The target is the chaperone NapD from Lysobacter: MTAVAANAELHIASFVVQHRPEAALAMTAKIRESGDMELARAGEFRSIVLCECENQYAILDRIDALRAVPGVLNVALVYHHAEPREALKSPMPVAPALDANDHGVAP

The starting binder is a nanobody, numbered sequentially along its chain: DVQLQESGGGLVQAGGSLRLSCAASGSDLSNLLVGWWRQAPGKEREFVARILGASRIYLADSVKGRFTISIDSAENTLALQMNRLKPEDTAVYYCFALEIFMYWGQGTQVTVSS

Backbone model:
């Protein structure tokens, strides 16, 4: 909605990365150099990666970057939430949304 | 699964301070994306603050300079220090944590009177 498109959206995502064990070092290095990803859980064959980016294209770029690591077999987007950054400064729409315990069942 | 329990809400005069806590079990908060949302009556939920990997902090513009977010790794708790509170900060505050899925606490009421 906000036409102040110069302002980034705020995107939060979780990825499940399936990988061979030998990919872990390179994958971890890629995560650390991005500055917007975090290795939430490291596994021998599956890892959980979190991403906090300013737009949808950055999320896609991060997925592609992880897929390109030798030994990474798959990157699946599991959770994704986006909202305009400017919504935090502007008057909010006056409408009941959800209470926190009712904004959905576990994904 | 991650389980979250908020505490520290209450009634406070404008200009006052409150410290919210969120105790977590089931995962180490310092590896996650964790934070606070709030919802005032008749309004949509508003993102307040979050911290990724215990180090990368984002605060909403409406609370910058007044609120501080932090993790106590030893206690596995997330804290929100709220200073110079205003009536528009009145809301139910919810702790959240993202691992594979998003997890939410039950909420704690903060009321700021004029």

All structures and binding changes described here are computational predictions, not experimental observations.

The first variant, L52G+L98D, is expected to reduce affinity sharply, and yields no reliable pose. In the starting binder, L52 in CDR2 packs against target E38 and L50, and L98 in CDR3 against target S14, L50 and Y79. Glycine removes one hydrophobic side chain and aspartate puts a charge in place of the other, so either could be responsible.

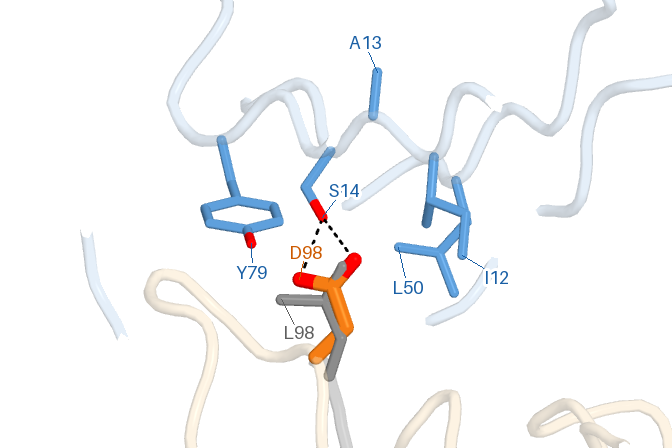
L98D near target I12, S14, L50 and Y79, with the old side chain gray, the new one orange and target residues blue. The close-ups each come from a single predicted structure, whose polar contacts are dashed; some don't hold up in repeat predictions, and the text doesn't count them.

L32I+Y58R is strongly disfavored by the calculation, again with no dependable placement. Binder L32 in CDR1 only grazes target A40 and L50, whereas Y58 in CDR2 lies against target L10, R85 and L88 and hydrogen-bonds to R85. An arginine there might be repelled by R85, though the mutations are not separated.

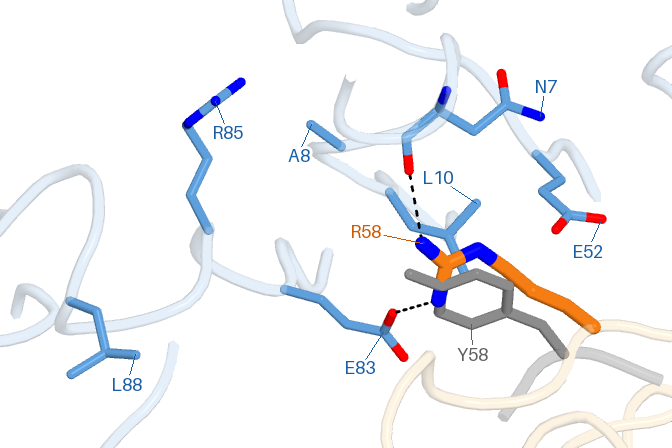
Y58R with target L10, E52, R85 and L88.

L98F+I100V, both in CDR3, ranks far lower and leaves the binding mode uncertain. Binder I100 makes a backbone hydrogen bond to target S14 and rests on target I48 and V78. Both substitutions stay hydrophobic, which suggests a problem of shape: too much bulk at 98, too little reach at 100, or both.

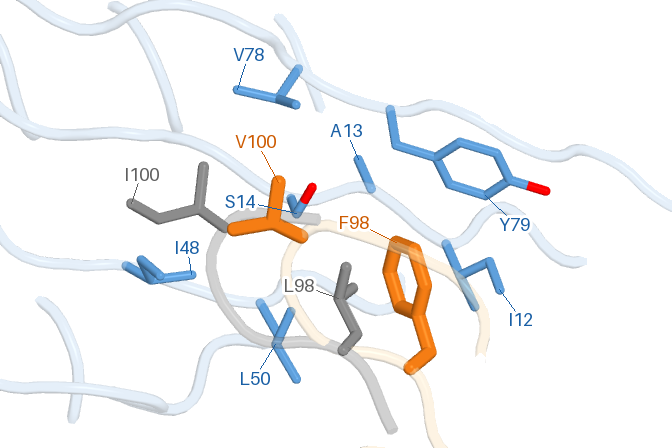
L98F+I100V among target S14, I48, L50, V78 and Y79.

L52M+R56K, in CDR2, is predicted to stabilize the complex and becomes the parent sequence. Binder M52 keeps the leucine's contacts with target E38 and L50 and adds target E52, perhaps because its flexible chain follows the surface better. K56 only brushes target G35, D36 and E52, where the arginine had a hydrogen bond to the G35 backbone and a salt bridge to E52. The pose also moves, bringing framework F47 onto target E83 and breaking the bond from binder Y58 to target R85, so the gain has no single clear source.

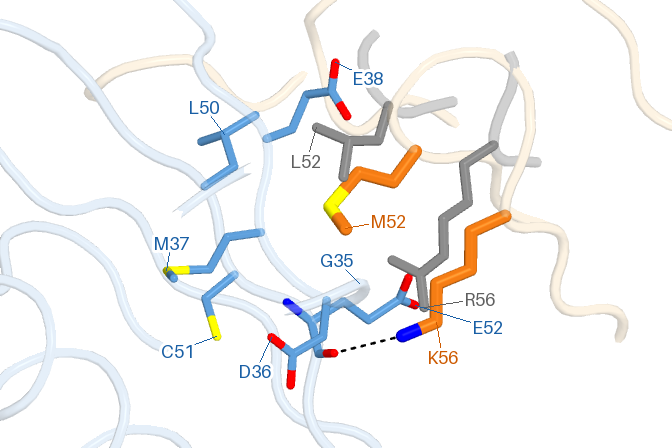
L52M+R56K beside target G35, D36, E38, L50 and E52.

N31T+I100L is expected to enhance affinity, and both mutations are carried forward. In CDR1, T31 packs on target A40 as the asparagine did, and adds a hydrogen bond to its backbone. Binder L100 keeps the backbone bond to target S14 and the packing on I48 and V78, but loses touch with V16. As the pose adjusts, binder K56 bonds to the target M37 backbone and binder R50 loses a salt bridge to target E83. The new backbone bonds are a plausible source of the gain.

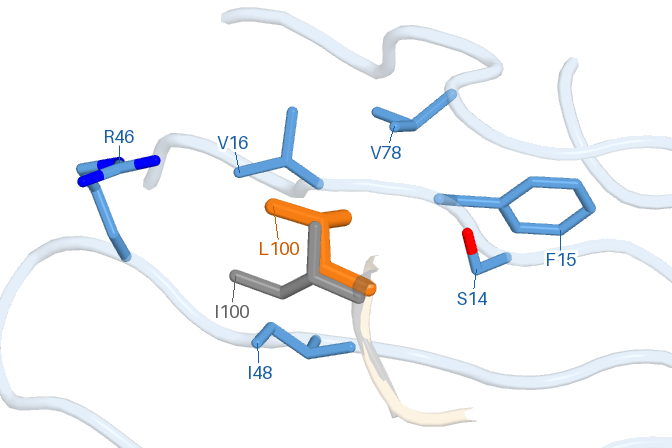
I100L with target S14, V16, I48 and V78.

The CDR3 mutation E99F is computed to be unfavorable. Binder E99 forms a salt bridge with target R41 and packs on target I48. Phenylalanine covers A40, R41 and I48 but cannot pair with the charge, which suggests that the salt bridge is worth more than the extra packing.

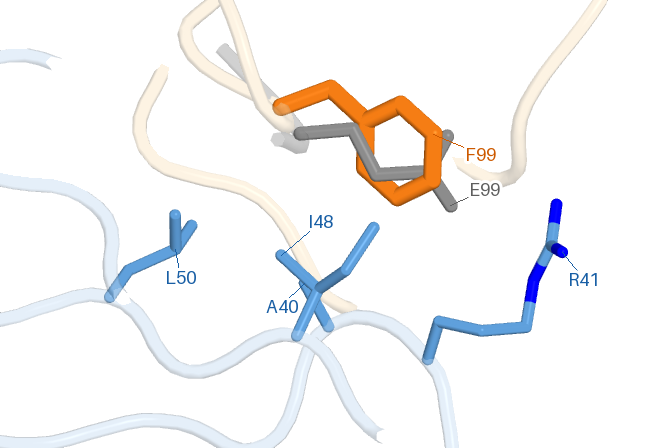
E99F near target A40, R41 and I48.

G53H+L98F is predicted to destabilize the complex severely, and no trustworthy pose emerges. Binder G53 in CDR2 sits at the edge of target E38, where a histidine may not fit. This is also the second large loss involving F98, so crowding against target S14, L50 and Y79 is a reasonable suspicion.

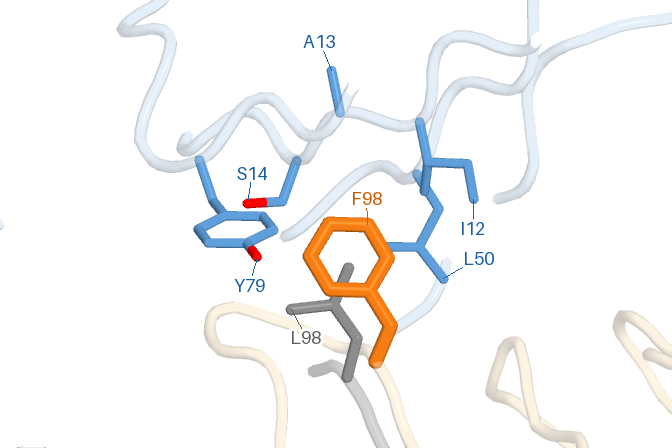
L98F with target S14, L50 and Y79.

K56R+Y58K ranks lower than the parent sequence. There, binder K56 bonds to the backbones of target G35 and M37 and pairs with target E38; arginine keeps only the G35 bond and leans on D36. Binder K58 still touches target L10 but brings a positive charge close to target R85, and binder M52 comes away from target M37 and L50. Both the lost contacts and repulsion could contribute.

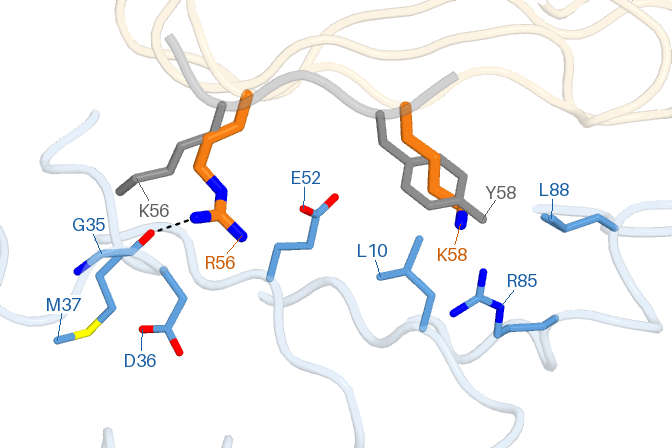
K56R+Y58K with target L10, G35, D36, M37 and R85.

The calculation favors S55R+M102P, which becomes the new parent sequence. Binder S55 in CDR2 has no persistent contact, but arginine reaches target E38 for a salt bridge and bonds to the target M37 backbone. In CDR3, P102 stays on target Y79 and gives up the methionine's backbone bond to target G104. The pose shifts: binder F96 meets target I12, K56 trades its M37 bond for one to the target E52 backbone, and framework R45 leaves target M92. Charge pairing and a stiffer loop are both possible explanations.

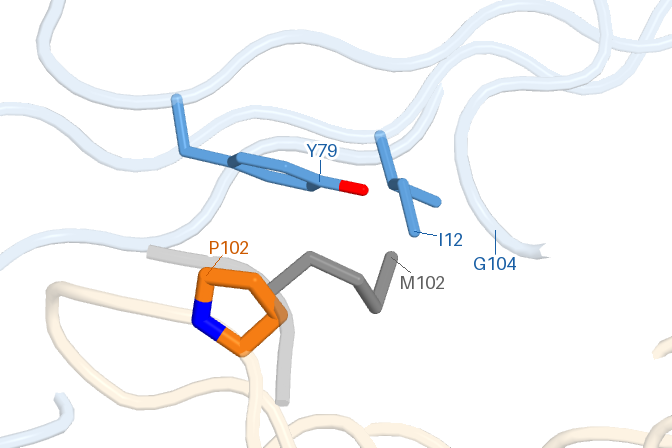
M102P with target I12, Y79 and G104.

Y58G on its own ranks higher and is kept. The tyrosine packs against target L10, E52 and R85, while glycine makes no lasting contact. In the resulting pose, binder F47 packs on target E83 and binder L98 on target A13, although R55 loses its bond to the target M37 backbone. The local contacts do not explain the gain; perhaps removing the ring lets the rest of the binder settle better.

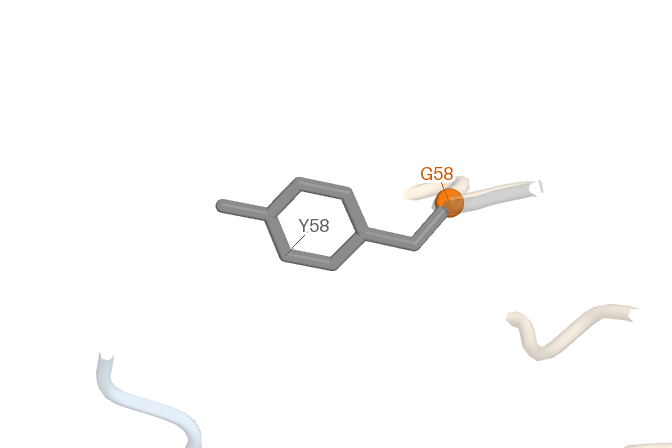
Y58G, with the old binder laid onto the new pose and no target residue close enough to draw.

For K56P+F96H, a large reduction in affinity is expected. Proline loses the lysine's bond to the target G35 backbone and its salt bridge, now with target D36, and histidine loses the CDR3 phenylalanine's packing on target I12. The binder shifts, giving up contacts from L33 to target E52, W37 to target E83 and F47 to target L10. New ones, from L32 to target A40 and R50 to target E83, apparently do not compensate.

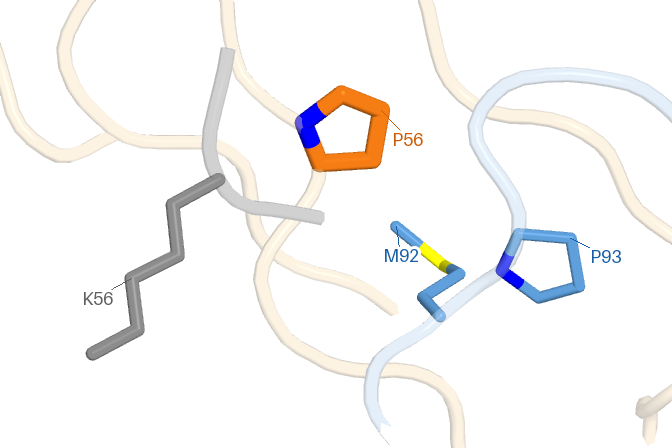
K56P, with the old binder laid onto the new pose and target M92 and P93 drawn.

E99Y+F101L is disfavored by the calculation. Like phenylalanine before it, Y99 packs on target A40, R41 and I48 at the expense of the salt bridge. In CDR3, L101 only skims target V78, on which F101 rests. With the change of pose, binder M52 reaches target D36 but K56 no longer pairs with it, so several losses could share the blame.

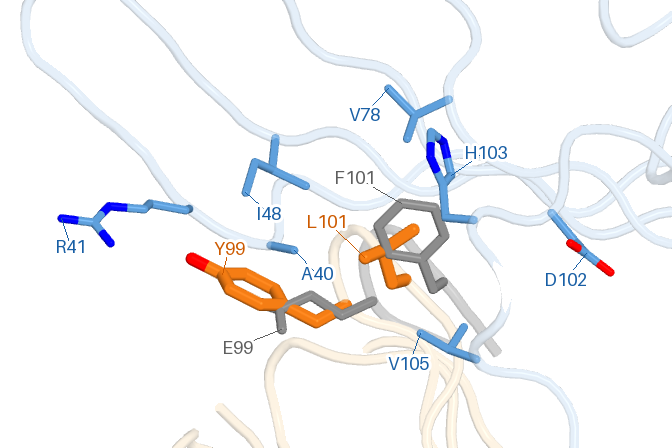
E99Y+F101L near target A40, R41, I48 and V78.

L32V+F101E is computed to be unfavorable. Binder V32 is as peripheral to target A40 and L50 as the leucine, while E101 abandons target V78, a nonpolar partner with little to offer a carboxylate. That seems the likelier cause, though binder L33, K56 and L98 also lose contacts with target E52, D36 and A13, respectively.

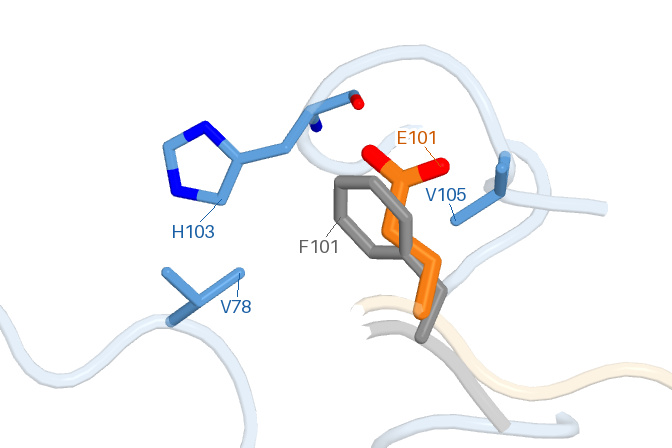
F101E with target V78, H103 and V105.

The variant L32A+G53N ranks lower. Binder N53 gains packing and a hydrogen bond with target E38, and A32 keeps just a glancing contact with target L50. However, the pose moves, separating binder L33 from target E52, M52 from target M37 and K56 from target D36. The new bond appears not to repay those losses.

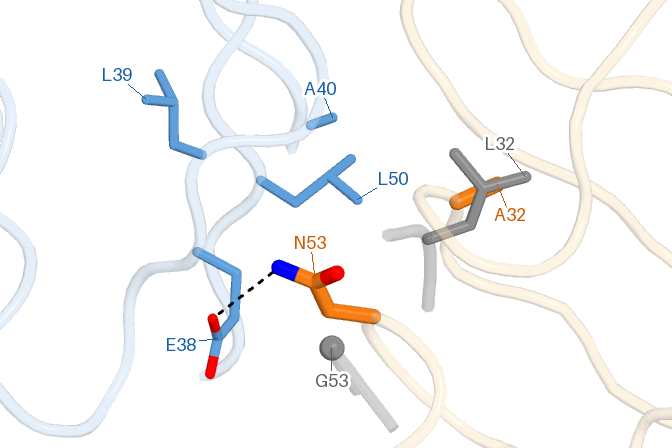
L32A+G53N beside target E38, A40 and L50.

L98Y+E99N is predicted to be strongly destabilizing, and the binder cannot be placed with confidence. L98 by now fits among target I12, A13, S14, L50 and Y79, probably too snugly for a tyrosine. Neutral N99 also cannot supply the salt bridge to target R41.

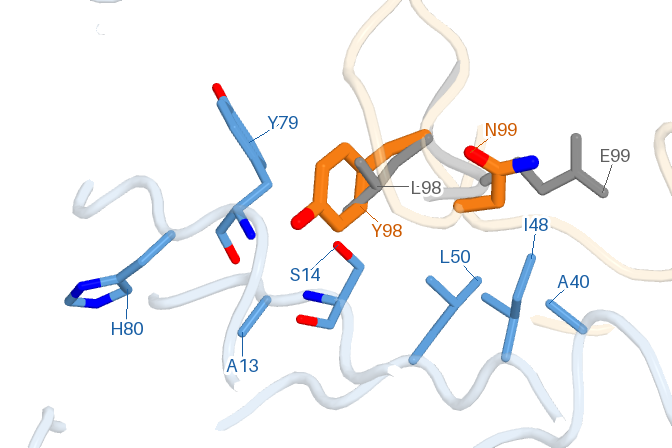
L98Y+E99N laid onto the earlier design's pose, with target S14, A40, I48, L50 and Y79.

L98K alone is expected to reduce affinity greatly, with no convincing pose. Lysine would put a charge into the largely nonpolar patch formed by target I12, A13, L50 and Y79. This variant isolates position 98, and together with the paired aspartate, phenylalanine and tyrosine variants it suggests that both leucine's size and its hydrophobicity matter.

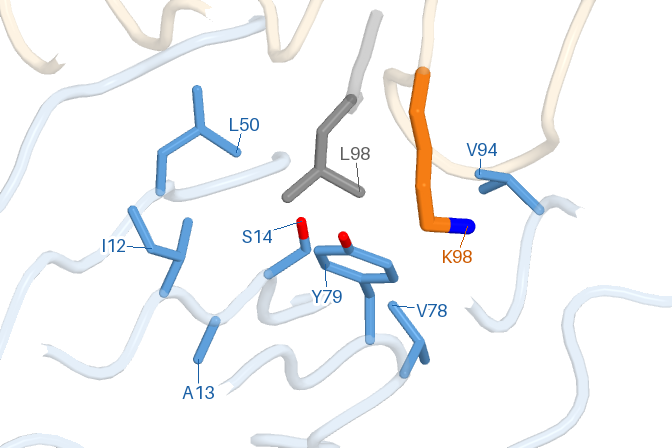
L98K among target I12, A13, S14, L50 and Y79.

Taken singly, E99Y also ranks lower than the parent sequence. The ring again exchanges the salt bridge to target R41 for packing on A40, R41 and I48, and in the shifted pose binder T31 loses both its packing and its hydrogen bond to target A40. So E99Y is unfavorable without F101L, in line with a preference for an acid here.

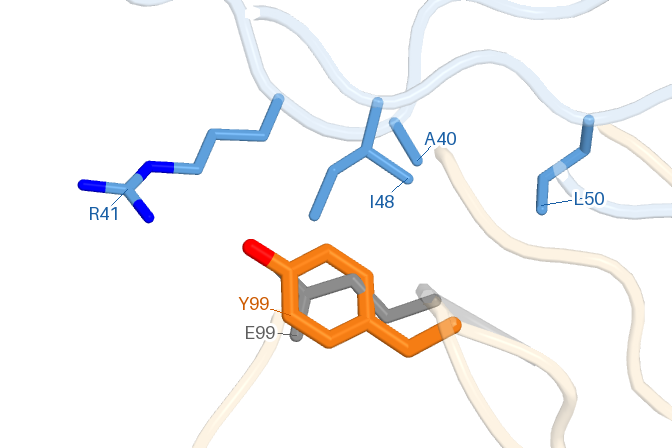
E99Y with target A40, R41, I48 and L50.

R50Y+L100A leaves the predicted affinity essentially unchanged and is not adopted. In CDR2, Y50 replaces the arginine's salt bridge to target E52 with a hydrogen bond and adds packing on target L10. Binder A100 retains the backbone bond to target S14 and the contact with I48, but no longer reaches target V16 or V78, and the pose shifts. Either both mutations are tolerated or one offsets the other.

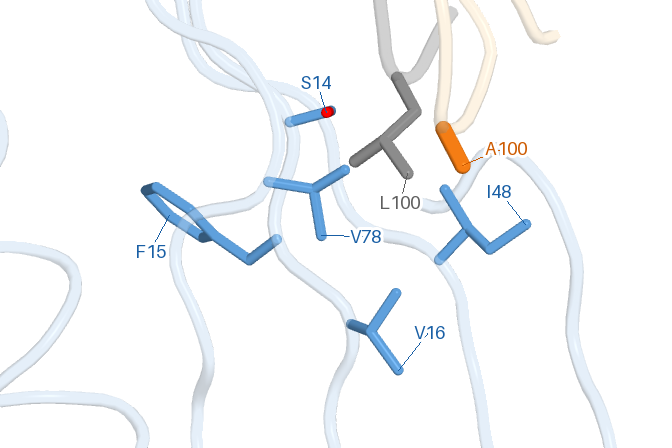
L100A near target S14, V16, I48 and V78.

The best design overall carries N31T+L52M+S55R+R56K+Y58G+I100L+M102P. It ranks far higher than the starting nanobody, and its interface is predicted with confidence.

Its sequence is: DVQLQESGGGLVQAGGSLRLSCAASGSDLSTLLVGWWRQAPGKEREFVARIMGARKIGLADSVKGRFTISIDSAENTLALQMNRLKPEDTAVYYCFALELFPYWGQGTQVTVSS

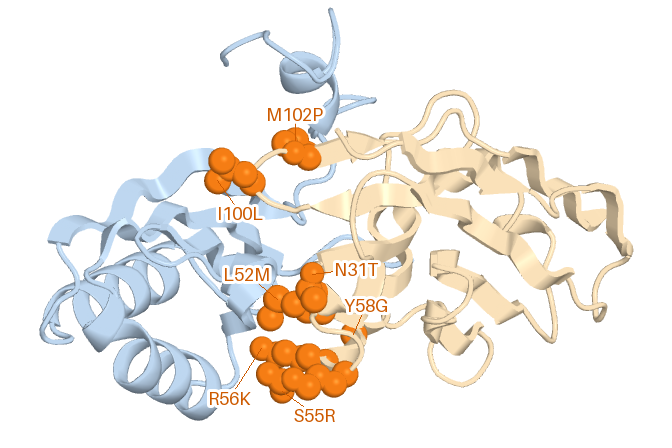
The final complex, with the target pale blue, the binder pale orange and side chains that differ from the start as orange spheres.

On this target, the predictions favor a hydrophobic CDR3 laid across NapD's strands. Binder position 98 has the clearest requirement: leucine against target I12, A13, S14, L50 and Y79, as every variant with a charged or aromatic replacement ranks far lower. Beside it, glutamate at 99 pairs with target R41 and is preferred to an aromatic ring. Position 100 keeps its backbone bond to target S14 with isoleucine, leucine or alanine, and its side chain may be less constrained. Binder F96, F101 and P102 extend the nonpolar contact to target I12, V78 and Y79.

In CDR2, the favored arrangement complements an acidic stretch of the target: R55 with target E38, K56 with target D36 and the G35 backbone, and R50 with target E52, although a hydrogen-bonding tyrosine may serve at 50. Binder M52 packs over target M37, E38, L50 and E52. Position 58 does best as glycine, and variants placing a positive charge there, near target R85, are disfavored. At the margins, binder T31 bonds to the target A40 backbone, L33 packs on target I12 and E52, and framework W37 and F47 engage target E83.

The calculations also argue against proline at binder position 56, a side chain at 53, and replacing L32, F96 or F101, though those mutations appear only in pairs. More generally, they disfavor extra local contact that comes at the cost of an established salt bridge.